The target is a TerB family tellurite resistance protein from Treponema, or possibly one domain of it. The binding site is mostly helical, with a few adjoining loops, and mixes hydrophobic side chains with polar and acidic ones.

Target sequence: MYLNRLSGEQKELFLDLCIHASKADGIFAEEEKQYIQQYCIEMQLETVRYSAQNNLENVIKKITEVSTDIDLKIILFEIAALVLSDNTFDKQEQNLVDKLTVAFQLGADFKEKALTQLKNLMNVYGEVNRLLFESV

Starting design, an 80-residue minibinder with three helices: SLKRRIKAILRIAEELEKSFPDDPKAQQIAQLHKNFNGKLLAMVEEGGLSEEEIEKLEKAAKRAEFLAMRAMMDAIEENS

Computed backbone of the complex, before any changes:
């Protein structure tokens, strides 16, 4: 799990990014809480929160100041996973990923490769799940 | 179908719980998926969802499946 290399401060800032990426409409608020809870468990944070502690611009400023280039790639990759659902019409999530790509100085080429690899991972995991856990 | 995918996620969660009884992260993630996707299955089986609602839930279920499988693979790696 790549997020485990992050510091406690970076993990809190990453959680803020997840919350900013999570624009709940009424009927899907529970799904967003589910993945926020899972990230909190995986990062071993003491408390689960659903409200950002910093506005987006301050999160971006702080996270770039405290992160290596590798850390910024990992953070963008994980946030891109939240936007990977190509059936969303939520332009705010896509704009967030684009804004982070520019702010992290990673370029459109990195973003496009990351999205391609995430789509491939999701397809492989889905096919393995069906192979192993569906009735024959 | 959406129902088939949700049932597959629940099977991943059950296997995660059974296979790693001494891994607290695996146990918490298994319970998270069982609780959420169990409620989602009940909602889908009740019916009355619009095509738009089903499409949104399918997208959410695809993400949940990815996160459940990743948690399984991480647990395997960490406990091997």
């Amino acid at each position: 799990m790549y997020l485990n290399r992050l510091s406690g401060e970076q993990k809190e800032l990453f959680l803020d990014l997840c919350i900013h990426a999570s624009k709940a409409d009424g009927i899907f608020a529970e799904e967003e809480k589910q993945y926020i809870q899972q990230y909190c468990i995986e990062m071993q944070l003491e408390t689960v929160r659903y409200s950002a502690q910093n506005n987006l611009e301050n999160v971006i400023k702080k996270i770039t100041e405290v992160s290596t280039d590798i850390d910024l790639k990992i953070i963008l990759f994980e946030i891109a996973a939240l936007v990977l659902s190509d059936n969303t019409f939520d332009k705010q999530e896509q704009n967030l990923v684009d804004k982070l790509t520019v702010a992290f100085q990673l370029g459109a080429d990195f973003k496009e490769k990351a999205l391609t690899q995430l789509k491939n991972l999701m397809n492989v995991y889905g096919e393995v799940n069906r192979l192993l856990f569906e009735s024959v | 179908s959406l129902k088939r995918r949700i049932k597959a996620i629940l099977r991943i969660a059950e296997e995660l719980e059974k296979s790693f009884p001494d891994d607290p992260k695996a146990q918490q993630i298994a319970q998270l998926h069982k609780n959420f996707n169990g409620k989602l299955l009940a909602m889908v089986e009740e019916g009355g969802l619009s095509e738009e609602e089903i499409e949104k839930l399918e997208k959410a279920a695809k993400r949940a499946e990815f996160l459940a499988m990743r948690a399984m693979m991480d647990a395997i790696e960490e406990n091997s």

All structures and binding outcomes here come from prediction rather than measurement. Each round alters the working design, the best binder so far.

## Round 1: A71P

Binder Ala71, in the third helix, only grazes target Gln38. Against the working design, the A71P variant loses on predicted affinity. Proline brushes target Gln38 and Glu42, but it lacks a backbone amide hydrogen and probably strains the helix.

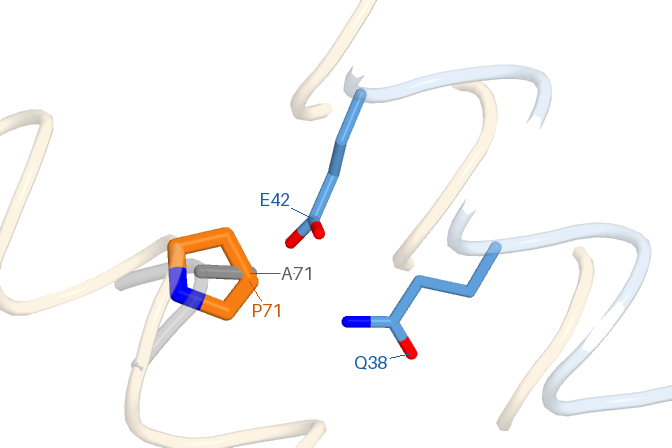
A71P near target Gln38 and Glu42, with the old side chain gray, the new one orange and target residues blue. Only one of the repeated predictions is pictured each time, with dashes for its possible hydrogen bonds; the discussion ignores those that don't recur across predictions.

## Round 2: R4W

Binder Arg4, in the first helix, makes marginal contact with target Glu134. R4W tends to leave predicted binding alone. Tryptophan lies against target Arg130, Phe133 and Glu134, while binder Met69 loses target Asn129, so the changes may cancel. Arg4 stays.

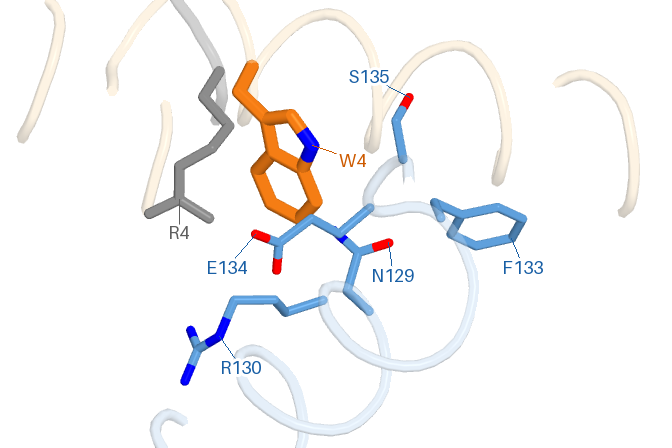
R4W beside target Arg130, Phe133 and Glu134.

## Round 3: I29M/E53Q

Binder Ile29, in the second helix, packs against target Gln38, Ile41 and Glu42; Glu53, in the third, rests on target Ile27. I29M/E53Q makes the design a far poorer binder in prediction, with no reliable placement on the target. Flexible methionine may fit less well than branched isoleucine, but the two substitutions cannot be separated.

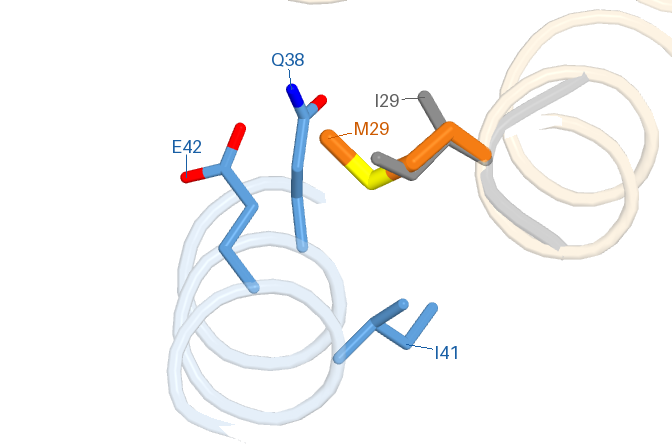
I29M overlaid on the earlier pose, near target Gln38, Ile41 and Glu42.

## Round 4: F66W

Binder Phe66, in the third helix, sits against target Leu121, Met122 and Tyr125. The F66W variant wins on predicted affinity and becomes the working design. Tryptophan keeps those partners and reaches target Ser85, to which binder Arg63 gains a backbone hydrogen bond. The larger ring probably covers this hydrophobic patch more fully.

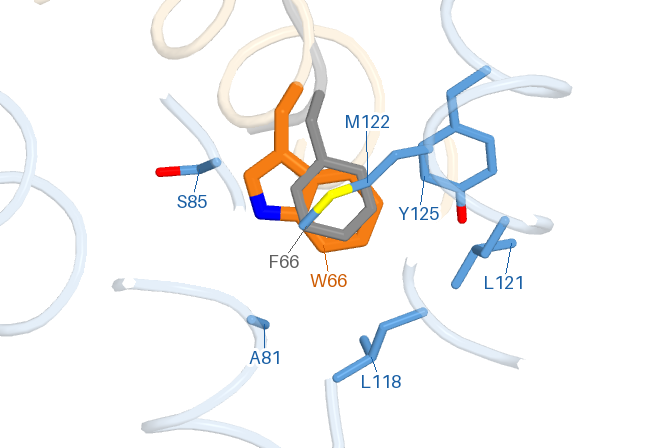
F66W among target Ser85, Leu121, Met122 and Tyr125.

## Round 5: A8Y/K25S

Binder Ala8, in the first helix, touches target Phe133 and Glu134; Lys25, in the second, lies along target Ile41, Glu42 and Gln44. Together, A8Y/K25S greatly worsens predicted binding, and the complex cannot be modelled with confidence. Serine may be too short to replace lysine's packing, although this round alone cannot assign the loss.

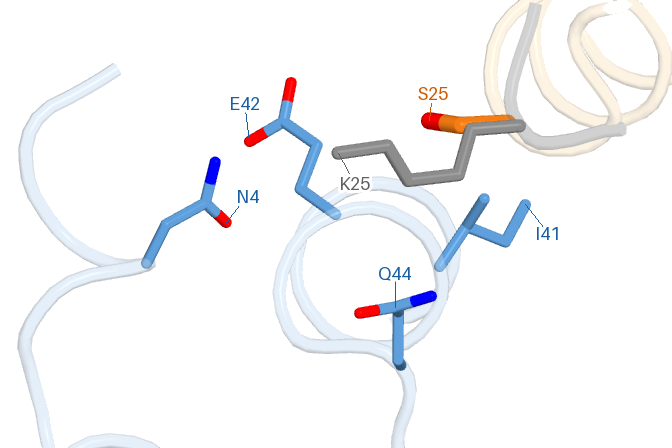
K25S overlaid on the earlier pose, near target Ile41, Glu42 and Gln44.

## Round 6: K62T

Binder Lys62, in the third helix, contacts target loop residue Asn87. Relative to the working design, K62T gives a poorer predicted binder. Threonine touches target Ser85 instead, and binder Arg63 loses its hydrogen bonds to that serine. The short, branched side chain may disturb how the helix meets the loop.

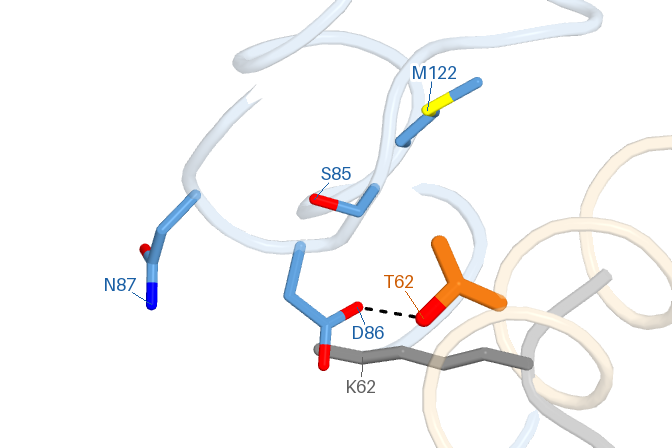
K62T beside target Ser85, Asp86 and Asn87.

## Round 7: F36A/R63M

Binder Phe36, in the second helix, covers target Glu30, Lys33, Gln34 and Gln37. Binder Arg63 packs against target Tyr35, hydrogen-bonds to Ser85 and forms a salt bridge with Asp86. The F36A/R63M variant loses on computed affinity. Alanine retains only target Gln34, while methionine contacts target Tyr35, Ala81 and Leu82 without arginine's polar bonds. Either loss could be responsible.

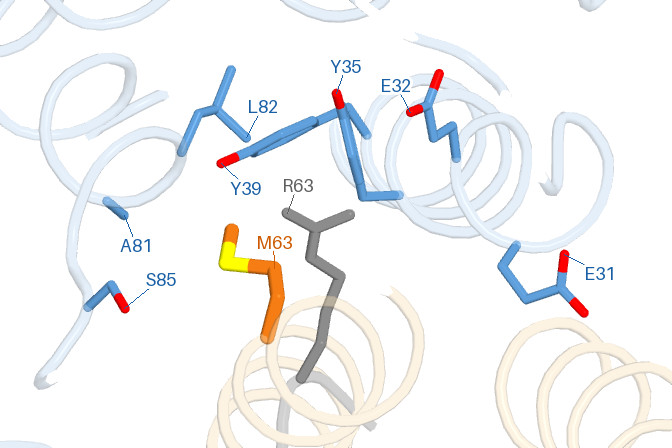
R63M among target Tyr35, Ala81, Leu82 and Ser85.

## Round 8: K25Y

Binder Lys25 runs along target Ile41, Glu42 and Gln44. K25Y is predicted to worsen binding sharply, leaving no dependable pose. Lysine's flexible chain and positive charge may suit this mixed hydrophobic and acidic surface in a way that neither tyrosine nor serine can.

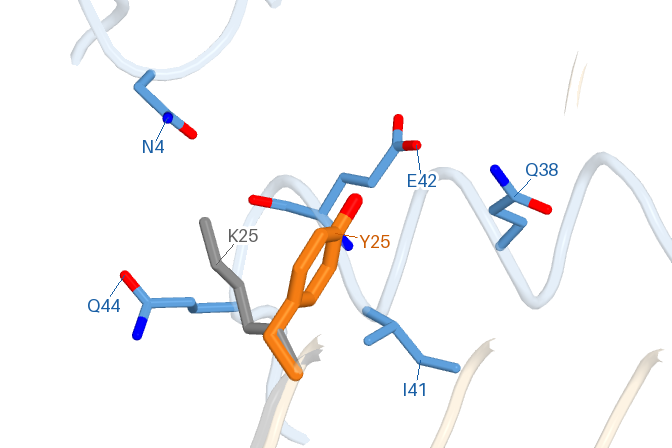
K25Y overlaid on the earlier pose, near target Ile41, Glu42 and Gln44.

## Round 9: A64Y

Binder Ala64, in the third helix, just reaches target Gln34. A64Y makes the design a poorer binder in the model. Tyrosine hydrogen-bonds to the backbone of target Glu31 and packs against Glu31, Gln34 and Tyr35, but the binder's first helix loses contacts with target Phe133 and Ser135. The added bulk may shift the binder's seating.

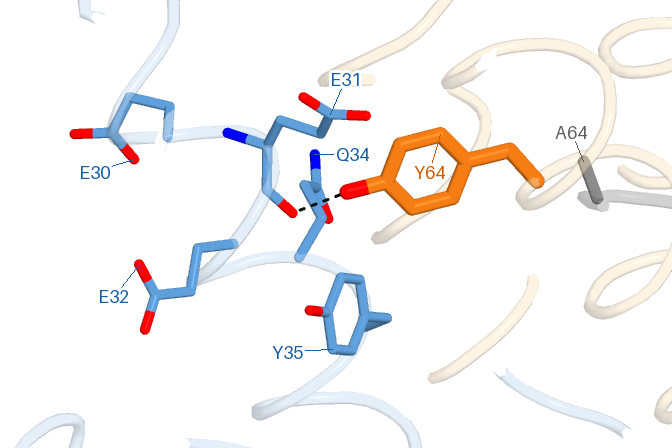
A64Y beside target Glu31, Gln34 and Tyr35.

## Round 10: N37M

Binder Asn37, in the second helix, lightly touches target Gln34. The N37M variant ties on predicted affinity and is not kept. Methionine finds no consistent target partner, suggesting that this position contributes little directly.

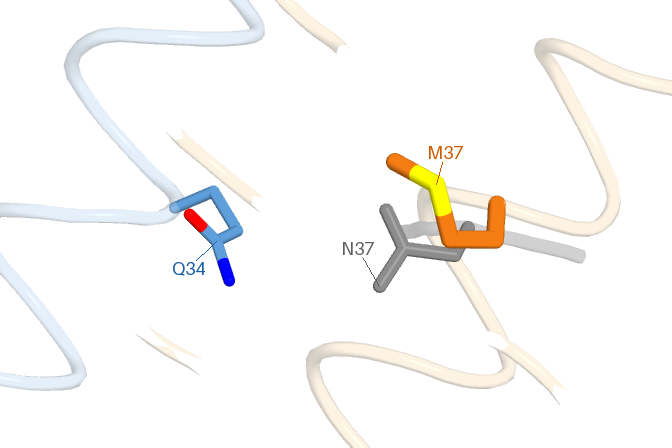
N37M near target Gln34.

## Round 11: F36E

Binder Phe36 spans target Glu30, Lys33, Gln34 and Gln37. F36E tends to worsen modelled binding. Glutamate, like alanine before it, keeps only target Gln34. The shared problem is probably the missing ring, which can lie across the aliphatic portions of these polar side chains.

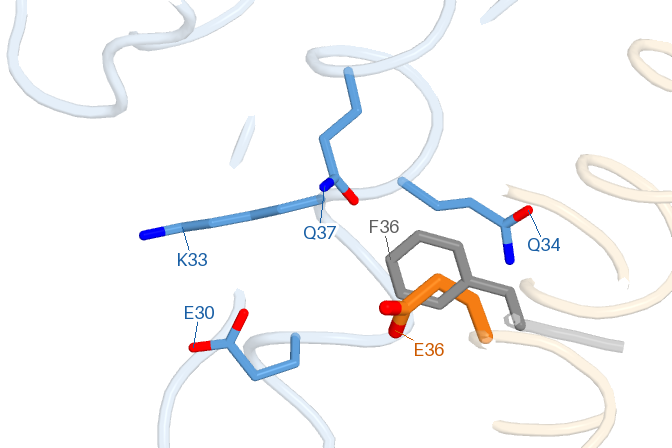
F36E beside target Glu30, Lys33, Gln34 and Gln37.

## Round 12: A8S

Binder Ala8 rests against target Phe133 and Glu134. A8S yields a roughly equivalent binder in prediction, so alanine stays. Serine trades that packing for a hydrogen bond to target Asn129, while binder Glu65 loses a salt bridge with target Arg130. The gains and losses plausibly balance.

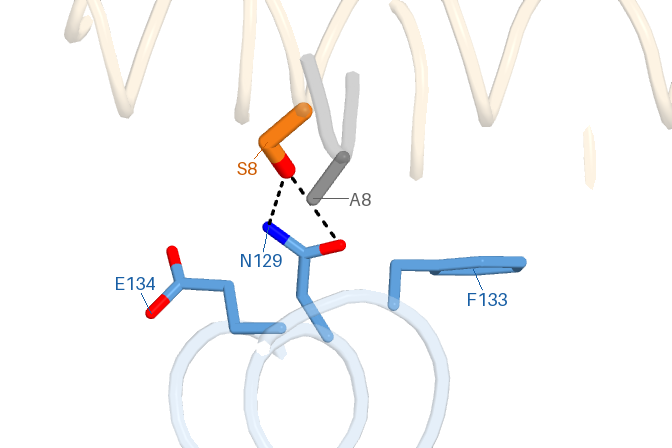
A8S near target Asn129, Phe133 and Glu134.

## Round 13: A8Y/K59R

Binder Ala8 contacts target Phe133 and Glu134, and Lys59, in the third helix, contacts target Thr88. The A8Y/K59R variant wins on predicted affinity and becomes the working design. Tyrosine hydrogen-bonds to the backbone of target Arg130. Arginine keeps target Thr88, despite approaching the like charge of target Lys23, and binder Arg63 gains a salt bridge with target Glu93. The new polar bonds may explain the gain, but neither substitution can be credited alone. Tyrosine's acceptance here points toward K25S as the problem in round 5.

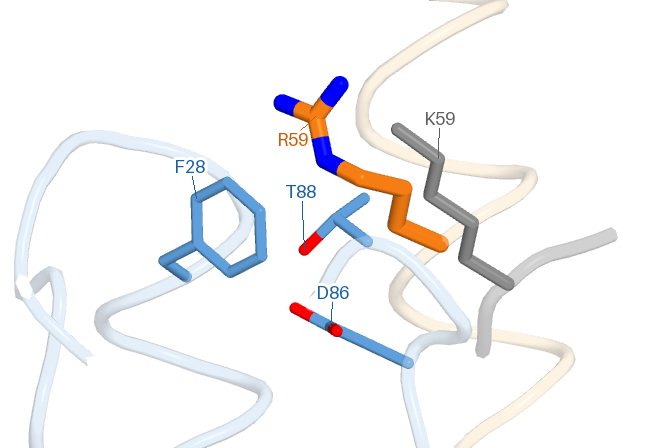
K59R near target Phe28, Asp86 and Thr88.

## Round 14: I29V/N37F

Binder Ile29 packs against target Gln38 and Ile41, while Asn37 skims target Gln34. I29V/N37F greatly worsens predicted binding, and no trustworthy pose emerges. Since position 37 tolerates methionine and both variants altering Ile29 fare badly, the loss of isoleucine is suspect. Crowding by phenylalanine remains possible.

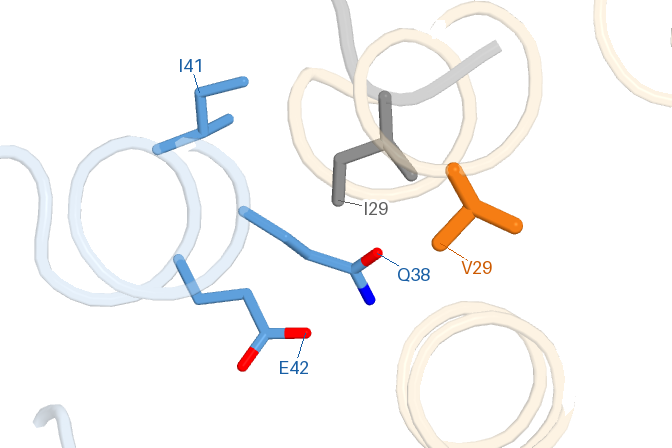
I29V overlaid on the earlier pose, near target Gln38, Ile41 and Glu42.

## Round 15: K25H

Binder Lys25 now contacts target Ile41. Relative to the working design, K25H gives a far poorer predicted binder. The pose shifts, histidine holds no stable target contact, and binder Arg63 loses its salt bridge with target Glu93. Histidine, like serine and tyrosine, lacks lysine's long, charged chain, which may help set the binder's orientation.

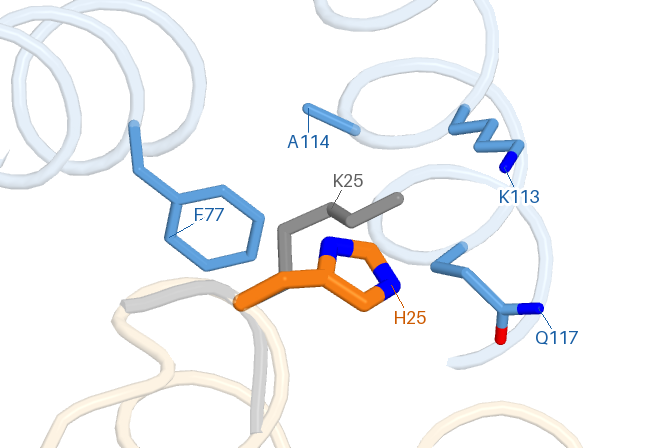
K25H, with the old binder laid onto the new pose, near target Phe77, Lys113, Ala114 and Gln117.

## Round 16: H33Y

Binder His33, in the second helix, hydrogen-bonds to target Gln34 and Gln38. The H33Y variant loses heavily on predicted affinity and cannot be placed with confidence. The longer tyrosine probably cannot reproduce histidine's bonding geometry between the glutamines.

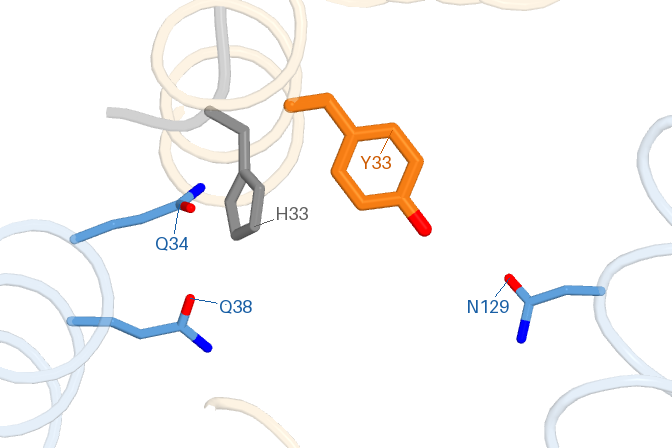
H33Y overlaid on the earlier pose, near target Gln34 and Gln38.

## What the target favors

The best design carries A8Y/K59R/F66W. It is predicted to bind far better than the starting design, with a confidently modelled interface.

Final sequence: SLKRRIKYILRIAEELEKSFPDDPKAQQIAQLHKNFNGKLLAMVEEGGLSEEEIEKLERAAKRAEWLAMRAMMDAIEENS

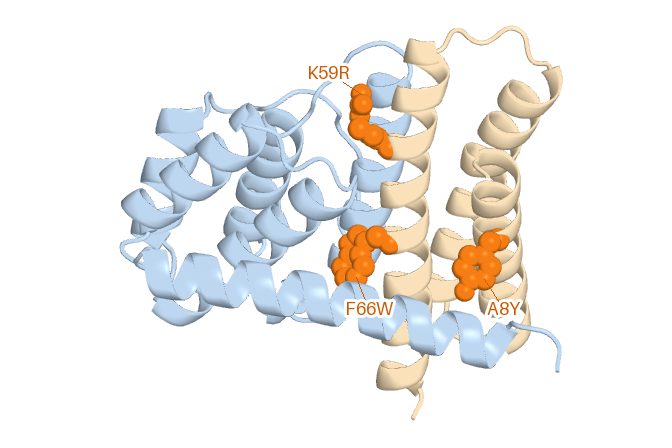
The final complex, with the target pale blue, the binder pale orange and side chains that differ from the start as orange spheres.

On the binder's second helix, the predictions favor Lys25 and probably Ile29 against target Ile41, His33 between target Gln34 and Gln38, and an aromatic ring at position 36. On the third, they favor tryptophan at 66 over target Leu121, Met122 and Tyr125, and lysine at 62 beside the target's Asp86 loop. Binder Arg63 bridges to target Glu31, Asp86 and Glu93, although its contribution is never isolated. Binder Tyr8 and Arg59 are supported only as a pair.

The predictions disfavor proline at binder position 71, bulk at 64, and the replacements tried at 25, 33, 36 and 62. Binder positions 4 and 37 appear more permissive. Added contacts alone do not ensure better predicted binding, and they seem most useful when the existing anchors stay in place.